Edits to an antibody Fv against lipoate–protein ligase

The target is lipoate–protein ligase from a Spirochaetaceae bacterium, possibly one domain of it. The binder is an antibody Fv, numbered sequentially along each chain.

Target sequence: MRIETMGKPEGCKLLRVSVELSDPAGSDSLIGWISVRGDFFAVPEEGFEALGKSLSGVRVRDLAEVFETQARKLGIKTLGISGQALQSLIEGNFHGR

Starting design: VH: QVQLVQSGAEVKKPGSSVKVSCKASGGIFDVIAFSWVRQAPGQGLEWMGWINRLTGITNYAQKFQGRVIITADESSNTAYMELNSLKSEDTAVYYCAKVLFEKDEEEGRYQPEGLDIWGQGTMVTVSS VL: DIVLTQTPLSLPVSLGDQASISCRSSQSLVDSNGDNRLHWYLQKPGQSPKLLIYKASNRFSGVPDRFSGSGSGTDFTLKISRVEAEDLGVYFCSQNVNLLHNTFGAGTKLELK

In silico complex, binder last:
Amino acid sequence: MRIETMGKPEGCKLLRVSVELSDPAGSDSLIGWISVRGDFFAVPEEGFEALGKSLSGVRVRDLAEVFETQARKLGIKTLGISGQALQSLIEGNFHGR
Amino acid sequence: QVQLVQSGAEVKKPGSSVKVSCKASGGIFDVIAFSWVRQAPGQGLEWMGWINRLTGITNYAQKFQGRVIITADESSNTAYMELNSLKSEDTAVYYCAKVLFEKDEEEGRYQPEGLDIWGQGTMVTVSS
Amino acid sequence: DIVLTQTPLSLPVSLGDQASISCRSSQSLVDSNGDNRLHWYLQKPGQSPKLLIYKASNRFSGVPDRFSGSGSGTDFTLKISRVEAEDLGVYFCSQNVNLLHNTFGAGTKLELK
Repeated sequence: MRIETMGKPEGCKLLRVSVELSDPAGSDSLIGWISVRGDFFAVPEEGFEALGKSLSGVRVRDLAEVFETQARKLGIKTLGISGQALQSLIEGNFHGR
Repeated sequence: QVQLVQSGAEVKKPGSSVKVSCKASGGIFDVIAFSWVRQAPGQGLEWMGWINRLTGITNYAQKFQGRVIITADESSNTAYMELNSLKSEDTAVYYCAKVLFEKDEEEGRYQPEGLDIWGQGTMVTVSS
Repeated sequence: DIVLTQTPLSLPVSLGDQASISCRSSQSLVDSNGDNRLHWYLQKPGQSPKLLIYKASNRFSGVPDRFSGSGSGTDFTLKISRVEAEDLGVYFCSQNVNLLHNTFGAGTKLELK
């Protein structure tokens, strides 16, 4: 299932998130791929791309922790984006608000 | 270009285990995920499972669930496949392969595609 | 599991012939992006498989343009416009419509008459 969501979580830029999830969509769903757009800062670009690929196979409920762990391990500096922001935007899509 | 080099051939007895290694050349960003695929003599290809080397997360084919353990050593850029409780029908060439992640330029997404780089294969023979 | 059925299992040819190999899926291979997640591999005698075509019709880098892939949904075809000696071997189709799981067809052996 493909999900599109958009929002401006606290401390973040406006984020547009696209994600493919295993069925049924929910916090236990596996991420197939994830893409995020916005005016956030993430360097180095090659590292951020690898971080995105590293999220393949991650459960939505673990997205925040894995994102932050991988960003730290790969030496990726971010501003205006966070693992919690991505997870909250995706999970918010499951139930409406 | 990335290369995958596997450990040498092994002869095993029924009931034992085998652990095959697959070392990738290049840096930590060149291979994100490995698949393991086997081929019994004169037979087709059989997908066994997948590992994301950065997170250690795995997915296994149902047939191998409970018998296969796929791991990765991030520091050595090496993946491992361990198959337990070996039987004669486990005699096969075991391949590791790199998962292709292709970028969609319009959306900037990277998604797993086919298997673009394959190791040389490791023959595992199970006989009494 | 999604089952891939290849026909024929053996395809005898003469060099210079056109060859056509079919792969049928038990389920649609169209993903949520509209892409057909079917891939083709060639395994030459004594070698590891090599990727030829990904997502039904995209030639992988270095693959000659005499190879073409087509089809959608459940029915897919690999064509070789003029068979050369280096094209002999076993062709496998594979799918990953769920992205994290794969299956393979049984293979089609392309061989000389």

The structures, and every effect on binding given here, come from a structure prediction model, not from laboratory work.

The target site mixed three surfaces. Its helical residues included Glu46, Gly47, Glu49, Ala50, Lys53, Val66, Gln70, Lys73 and Leu74, a blend of charge and small greasy patches. Strand residues Arg2, Glu4, Glu20, Trp33 and Ser35 formed a more polar area, and loop residues Leu30, Ile31, Ser56, Gly57 and Val58 lay between. In the starting model, heavy-chain CDR-H1 and CDR-H2 covered mainly the helical part, CDR-H3 reached both the helical and strand parts, and the light chain met the strands and loop. Each round tested edits on the baseline, meaning the best design so far, and a set of edits was kept only if it outscored that baseline.

Round 1. The edits were heavy-chain T55E and I57L, both in CDR-H2. Thr55 packed against target Ser54 and Gln70, and Ile57 against Gly57 and Val58. The pair was far inferior by the score, so the baseline stayed as it was. Glu55 gained a hydrogen bond to Gln70 and touched Val66, but lost Ser54. Leu57 kept only Val58. Heavy-chain Asn52 also lost one of its hydrogen bonds, to the backbone of Lys53. A likely factor is that a larger, charged side chain suits this spot beside Val66 poorly, though the two edits were not separated.

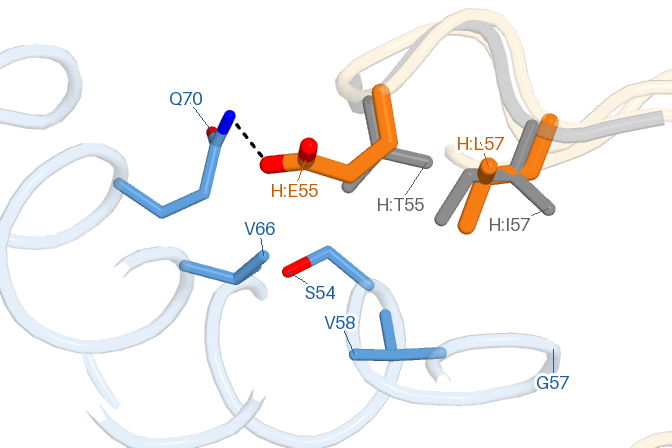
Figure 1. Heavy-chain T55E and I57L near target Ser54, Gly57, Val58, Val66 and Gln70, with the old side chains gray, the new ones orange and the target's residues blue. Each close-up shows one of several predicted models, with close polar atoms joined by dashes; the description keeps to bonds found in a majority of the models.

Round 2. The edits were light-chain L99P and H101F, in CDR-L3. Leu99 packed against target Glu20 and Gly32, while His101 had no steady contact. Together they were predicted to be helpful, and both were carried into the baseline. Pro99 kept the contacts of Leu99, and neighboring Leu100 added Gly32 and Ser56. Against that, heavy-chain Lys103 lost its salt bridge with Glu49, and heavy-chain Gln111 its hydrogen bond to Trp33. Proline's rigidity may have helped settle the loop, but the contacts alone do not prove it.

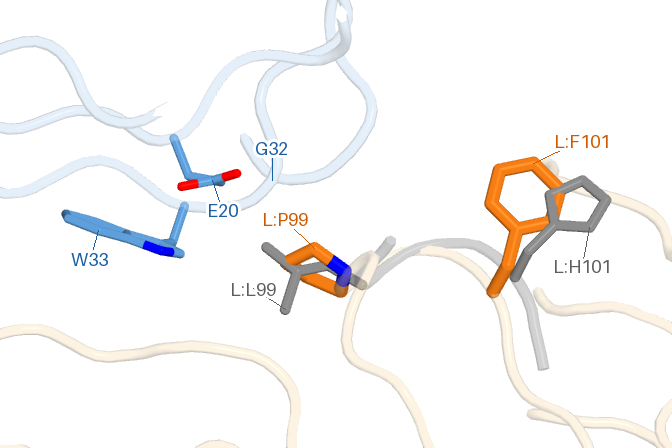
Figure 2. Light-chain L99P and H101F near target Glu20, Gly32 and Trp33.

Round 3. Heavy-chain I57L returned, now with E107L in CDR-H3. Ile57 still packed against target Gly57 and Val58. Glu107 made a salt bridge with Arg2, sat near the like-charged Glu4, and used its backbone to hydrogen-bond Ser35. By the score this version was inferior, and the baseline was unchanged. Leu107 packed on Trp33 and kept the backbone bond, but a leucine cannot form a salt bridge. That loss probably mattered, although Leu57 again gave up Gly57 and may have contributed.

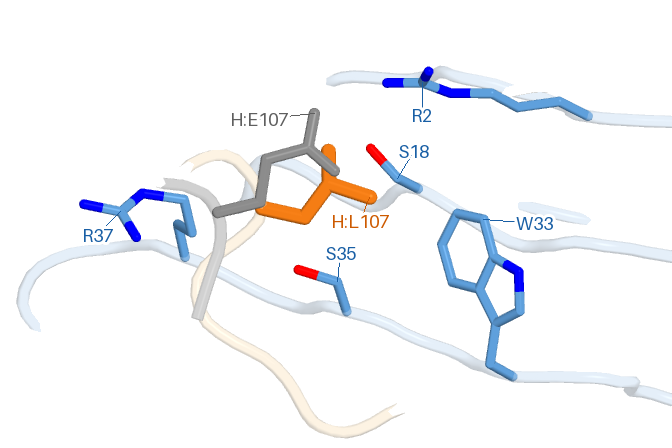
Figure 3. Heavy-chain E107L near target Arg2, Ser18, Trp33, Ser35 and Arg37.

Round 4. Two neighbors in CDR-L1 were edited, light-chain S32F and N33H. Ser32 packed on target Arg2 and hydrogen-bonded Glu20; Asn33 hydrogen-bonded Arg2. The change was predicted to be strongly harmful and was not kept. Phe32 touched Met1, Arg2 and Glu20 but made no hydrogen bond, and His33 merely grazed Arg2. The plausible reading is that this charged corner rewards small polar side chains, and that extra aromatic surface did not make up for the lost hydrogen bonds.

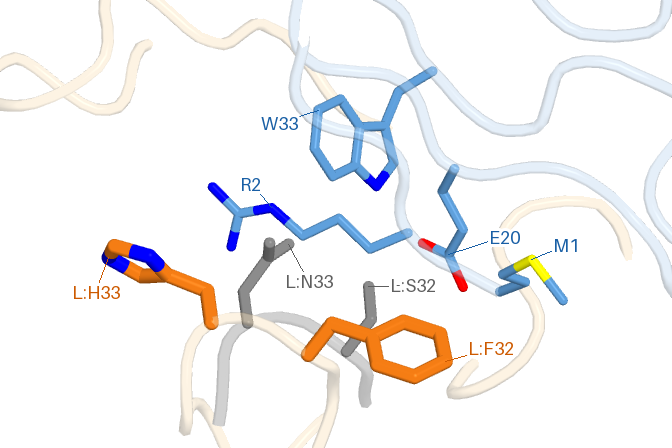
Figure 4. Light-chain S32F and N33H near target Met1, Arg2, Glu20 and Trp33.

Round 5. The edits were heavy-chain F29R in CDR-H1 and Q111L in CDR-H3. Phe29 packed against target Glu46, Gly47 and Ala50, and Gln111 against Trp33. The result was far inferior by the score, leaving the baseline in place. Arg29 made no steady contact, not even with the acidic Glu46, while Leu111 still packed on Trp33. Heavy-chain Leu54 also lost Ala50 and Leu74. The loss of aromatic packing at position 29 is the likelier cause, but Q111L cannot be cleared.

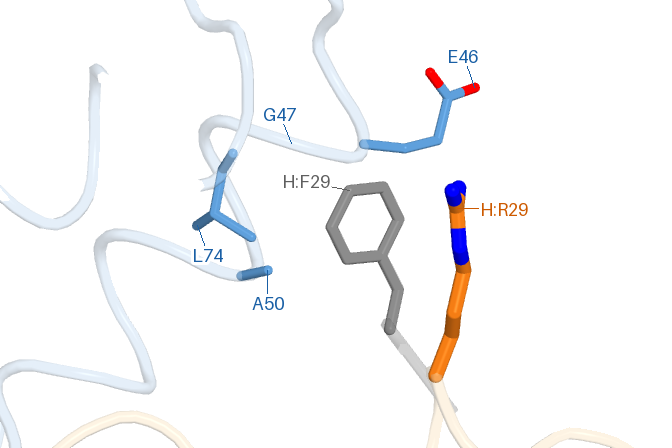
Figure 5. Heavy-chain F29R near target Glu46, Gly47, Ala50 and Leu74.

Round 6. Heavy-chain E102D, in CDR-H3, was paired with light-chain F101H, which put back the original histidine in CDR-L3. Neither old residue had a steady target contact. The pair was predicted to be harmless, scoring about level, and the baseline did not move. The new residues touched nothing either, though light-chain Pro99 lost its packing on Glu20. With no direct contact at stake, a small effect is unsurprising.

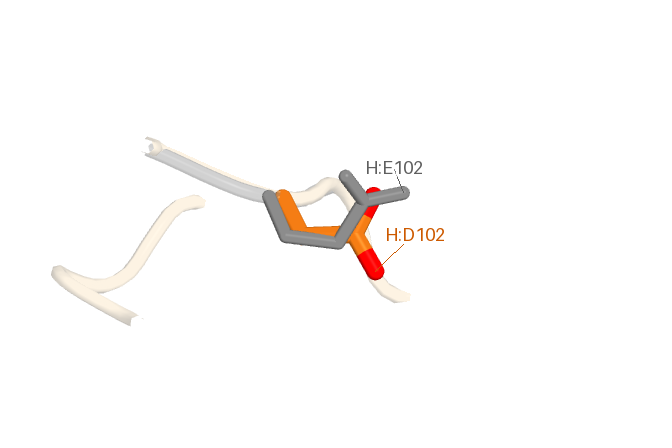
Figure 6. Heavy-chain E102D, with no target residue close enough to be drawn.

Round 7. The edits were heavy-chain F29G in CDR-H1 and light-chain L100Q in CDR-L3. Phe29 packed as before, and Leu100 packed on target Leu30, Gly32, Ser56 and Gly57. This combination was predicted to be harmful and was dropped. Gly29 touched nothing. Gln100 hydrogen-bonded Ser56 and the backbone of Ile31, but packed only on Gly57. Lost hydrophobic contact at both positions is a reasonable explanation, and the regained Lys103–Glu49 salt bridge and Gln111–Trp33 hydrogen bond did not offset it.

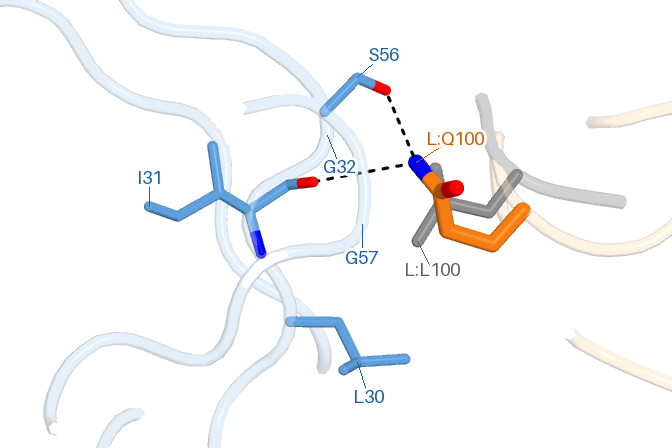
Figure 7. Light-chain L100Q near target Leu30, Ile31, Gly32, Ser56 and Gly57.

Round 8. Heavy-chain Y110V, in CDR-H3, was joined by light-chain P99K in CDR-L3. Tyr110 hydrogen-bonded target Glu49 and packed on Glu49 and Lys53; Pro99 packed on Glu20 and Gly32. The score placed the pair below the baseline, which stood. Val110 kept only Lys53. Lys99 kept its packing and added a salt bridge with Glu20, yet neighboring Leu100 lost Gly32 and Ser56. Valine cannot replace tyrosine's hydrogen bond, which may explain part of the drop; the share due to Lys99 is unknown.

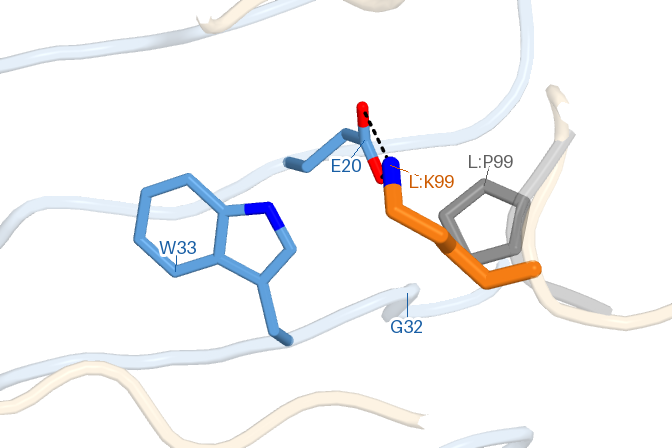
Figure 8. Light-chain P99K near target Glu20, Gly32 and Trp33.

Round 9. The edits were heavy-chain P112V in CDR-H3 and light-chain L100H in CDR-L3. Pro112 only grazed target Gly32 and Ser56, whereas Leu100 packed across Leu30, Gly32, Ser56 and Gly57. The outcome was inferior by the score, and neither edit was kept. His100 hydrogen-bonded Ser56 and the backbone of Gly57 but packed only on Gly57, and Val112 just brushed Ser56. As with glutamine, a polar side chain at light-chain 100 gained hydrogen bonds and lost greasy contact, a trade that seems unfavorable here.

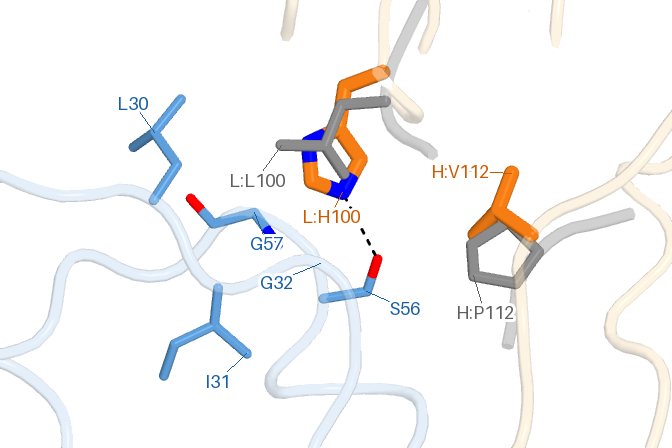
Figure 9. Light-chain L100H and heavy-chain P112V near target Leu30, Ile31, Gly32, Ser56 and Gly57.

Round 10. Two acidic CDR-H3 residues were edited, heavy-chain D104N and E113S. Neither Asp104 nor Glu113 had a steady target contact. The pair was superior by the score, and both edits joined the baseline. Asn104 and Ser113 made no steady contact either, so the contacts do not explain the gain. Removing two negative charges could matter at longer range, but that is only a possibility.

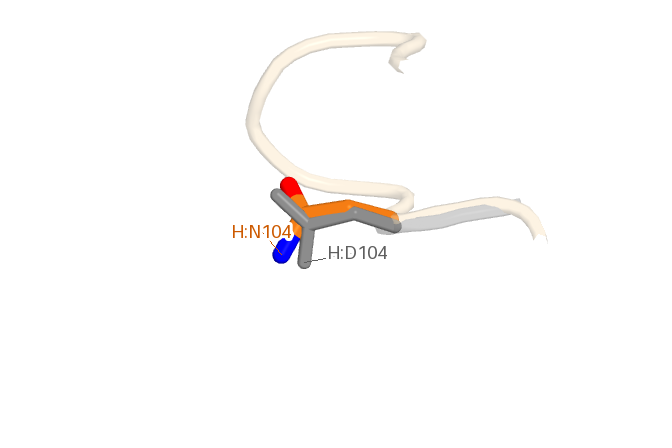
Figure 10. Heavy-chain D104N, with no target residue close enough to be drawn.

Round 11. The edits were heavy-chain L54Y in CDR-H2 and R109N in CDR-H3. Leu54 packed on target Ala50, Ser54 and Leu74, with backbone hydrogen bonds to Gln70 and Lys73. Arg109 packed on Trp33 and Ser35 but lay near the like-charged Arg2. The pair was predicted to be very harmful, and the baseline held. Tyr54 lost Ala50 and the bond to Lys73, and neighboring Asn52 lost two of its hydrogen bonds. Asn109 kept its packing and removed the charge clash. The bulkier, more polar tyrosine is therefore the likelier problem, though this was not isolated.

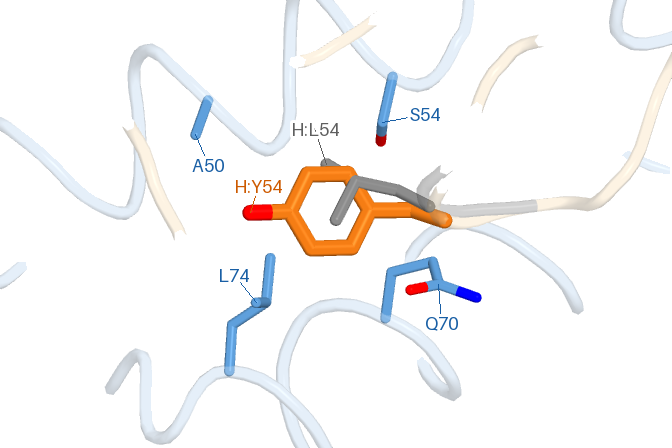
Figure 11. Heavy-chain L54Y near target Ala50, Ser54, Gln70 and Leu74.

Round 12. Heavy-chain E102D came back, this time with light-chain N102R in CDR-L3. Neither old residue had a steady target contact. The score barely distinguished the result from the baseline, which was retained. Asp102 and Arg102 also stayed clear of the target, in keeping with a neutral prediction.

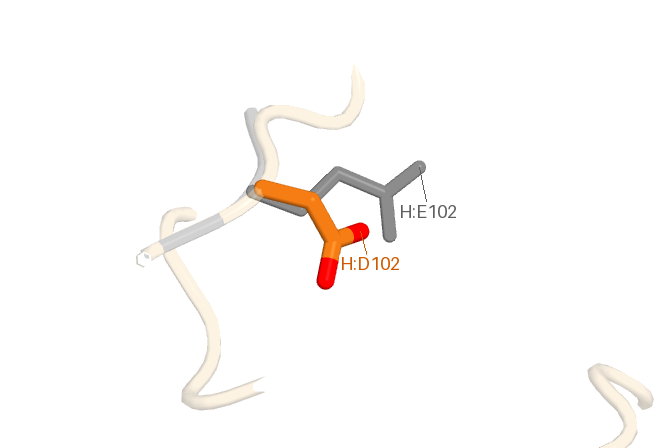
Figure 12. Heavy-chain E102D, with no target residue close enough to be drawn.

Round 13. The edits were heavy-chain I28F in CDR-H1 and Y110A in CDR-H3. Ile28 merely brushed target Leu74, while Tyr110 bonded Glu49 and packed on Glu49 and Lys53. Together they were predicted to be harmful and were set aside. Phe28 gained packing on Leu74, but Ala110 kept only Lys53, and heavy-chain Ile32 and Thr55 lost Ala50 and Gln70 respectively. Alanine is small and cannot make tyrosine's side-chain hydrogen bond, a probable part of the cost.

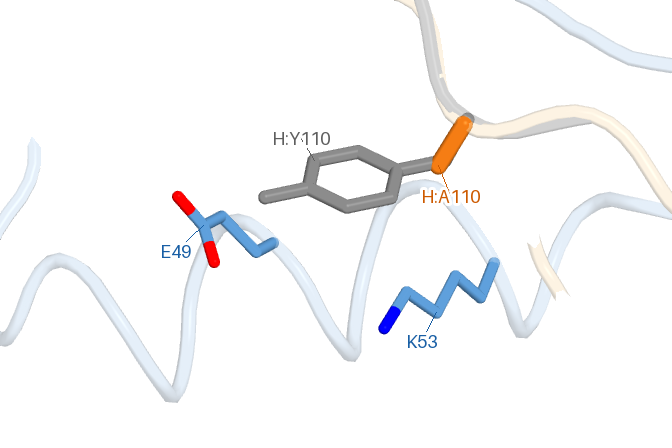
Figure 13. Heavy-chain Y110A near target Glu49 and Lys53.

Round 14. Two tyrosines were introduced, heavy-chain T55Y in CDR-H2 and Q111Y in CDR-H3. Thr55 packed on target Ser54 and Gln70, and Gln111 on Trp33. The pair was far inferior by the score, and the baseline remained. The model did not place either tyrosine reliably, so there are no new contacts to interpret. Tyr55 was, like Glu55, larger than threonine, which may hint at limited room.

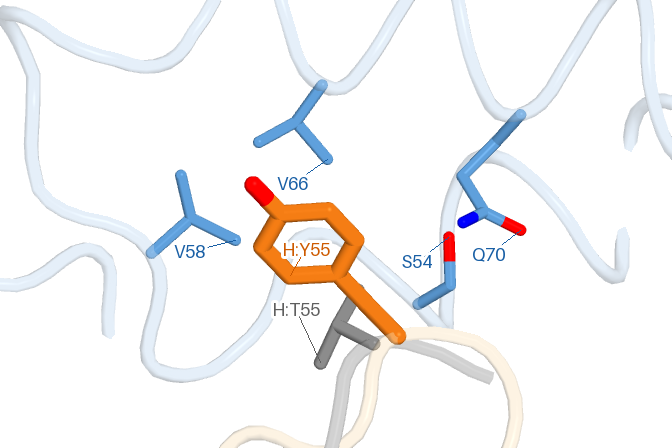
Figure 14. Heavy-chain T55Y near target Ser54, Val58, Val66 and Gln70.

Round 15. The edits were heavy-chain N52S in CDR-H2 and Y110R in CDR-H3. The Asn52 side chain hydrogen-bonded the backbone of target Lys53, Ser54 and Ser56, and Tyr110 held Glu49 and Lys53. This version was predicted to be severely harmful and was rejected. Ser52 only skimmed Ser54, and Arg110 packed on Lys53 without engaging Glu49. The lost hydrogen bonds are a likely cause, and placing a positive charge beside Lys53 may have added to it.

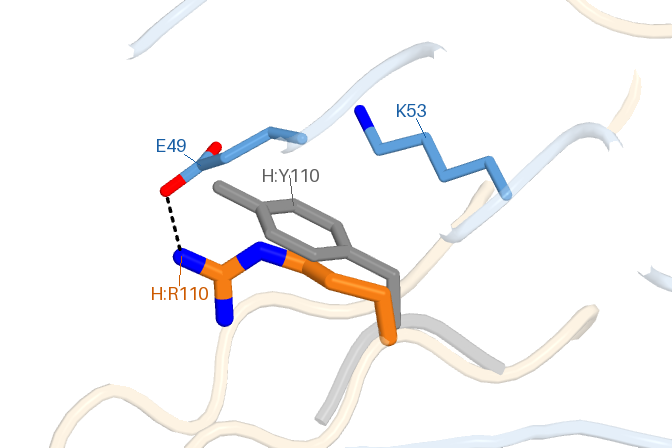
Figure 15. Heavy-chain Y110R near target Glu49 and Lys53.

The best design overall was the baseline from Round 10, carrying light-chain L99P and H101F and heavy-chain D104N and E113S. It was far superior to the starting design by the score.

Final design: VH: QVQLVQSGAEVKKPGSSVKVSCKASGGIFDVIAFSWVRQAPGQGLEWMGWINRLTGITNYAQKFQGRVIITADESSNTAYMELNSLKSEDTAVYYCAKVLFEKNEEEGRYQPSGLDIWGQGTMVTVSS VL: DIVLTQTPLSLPVSLGDQASISCRSSQSLVDSNGDNRLHWYLQKPGQSPKLLIYKASNRFSGVPDRFSGSGSGTDFTLKISRVEAEDLGVYFCSQNVNPLFNTFGAGTKLELK

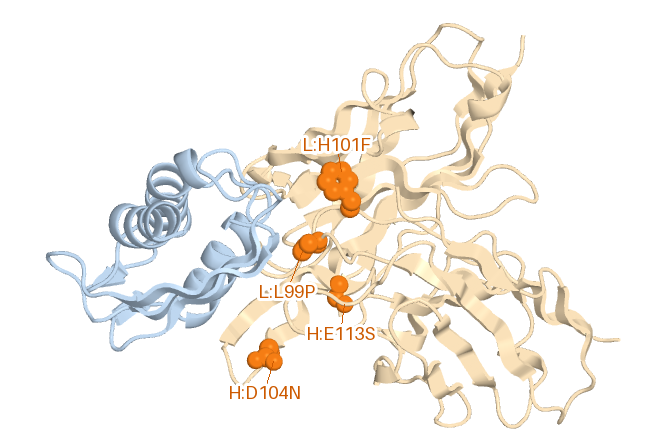
Figure 16. The whole final complex, with the target pale blue, the binder pale orange and the side chains that differ from the start as orange spheres.

What this target wants from a binder

Over the helical residues, the predictions favor a large hydrophobic side chain at heavy-chain 29, where arginine and glycine both lost all contact, and leucine at 54. They favor asparagine at 52 for its hydrogen bonds to the target's backbone, and compact threonine at 55. Tyrosine at 110 has the broadest support: valine, alanine and arginine each appeared in a losing pair and each lost Glu49. Isoleucine at 57 looks preferable to leucine, with less certainty.

Toward the strands, the predictions favor an acid at heavy-chain 107 to pair with Arg2, and small polar residues at light-chain 32 and 33. Light-chain 100 calls for a greasy residue, since extra hydrogen bonds did not rescue glutamine or histidine. Proline at light-chain 99 is favored, but it was only ever tested alongside other edits.

What to avoid, by the same predictions, is trading hydrophobic packing for polarity, or adding bulk in CDR-H2. Positions without target contact, such as heavy-chain 102 and light-chain 102, appear tolerant, yet Round 10 shows that such positions can still matter for reasons the contacts do not reveal. Because every round changed two residues, each of these preferences remains an inference.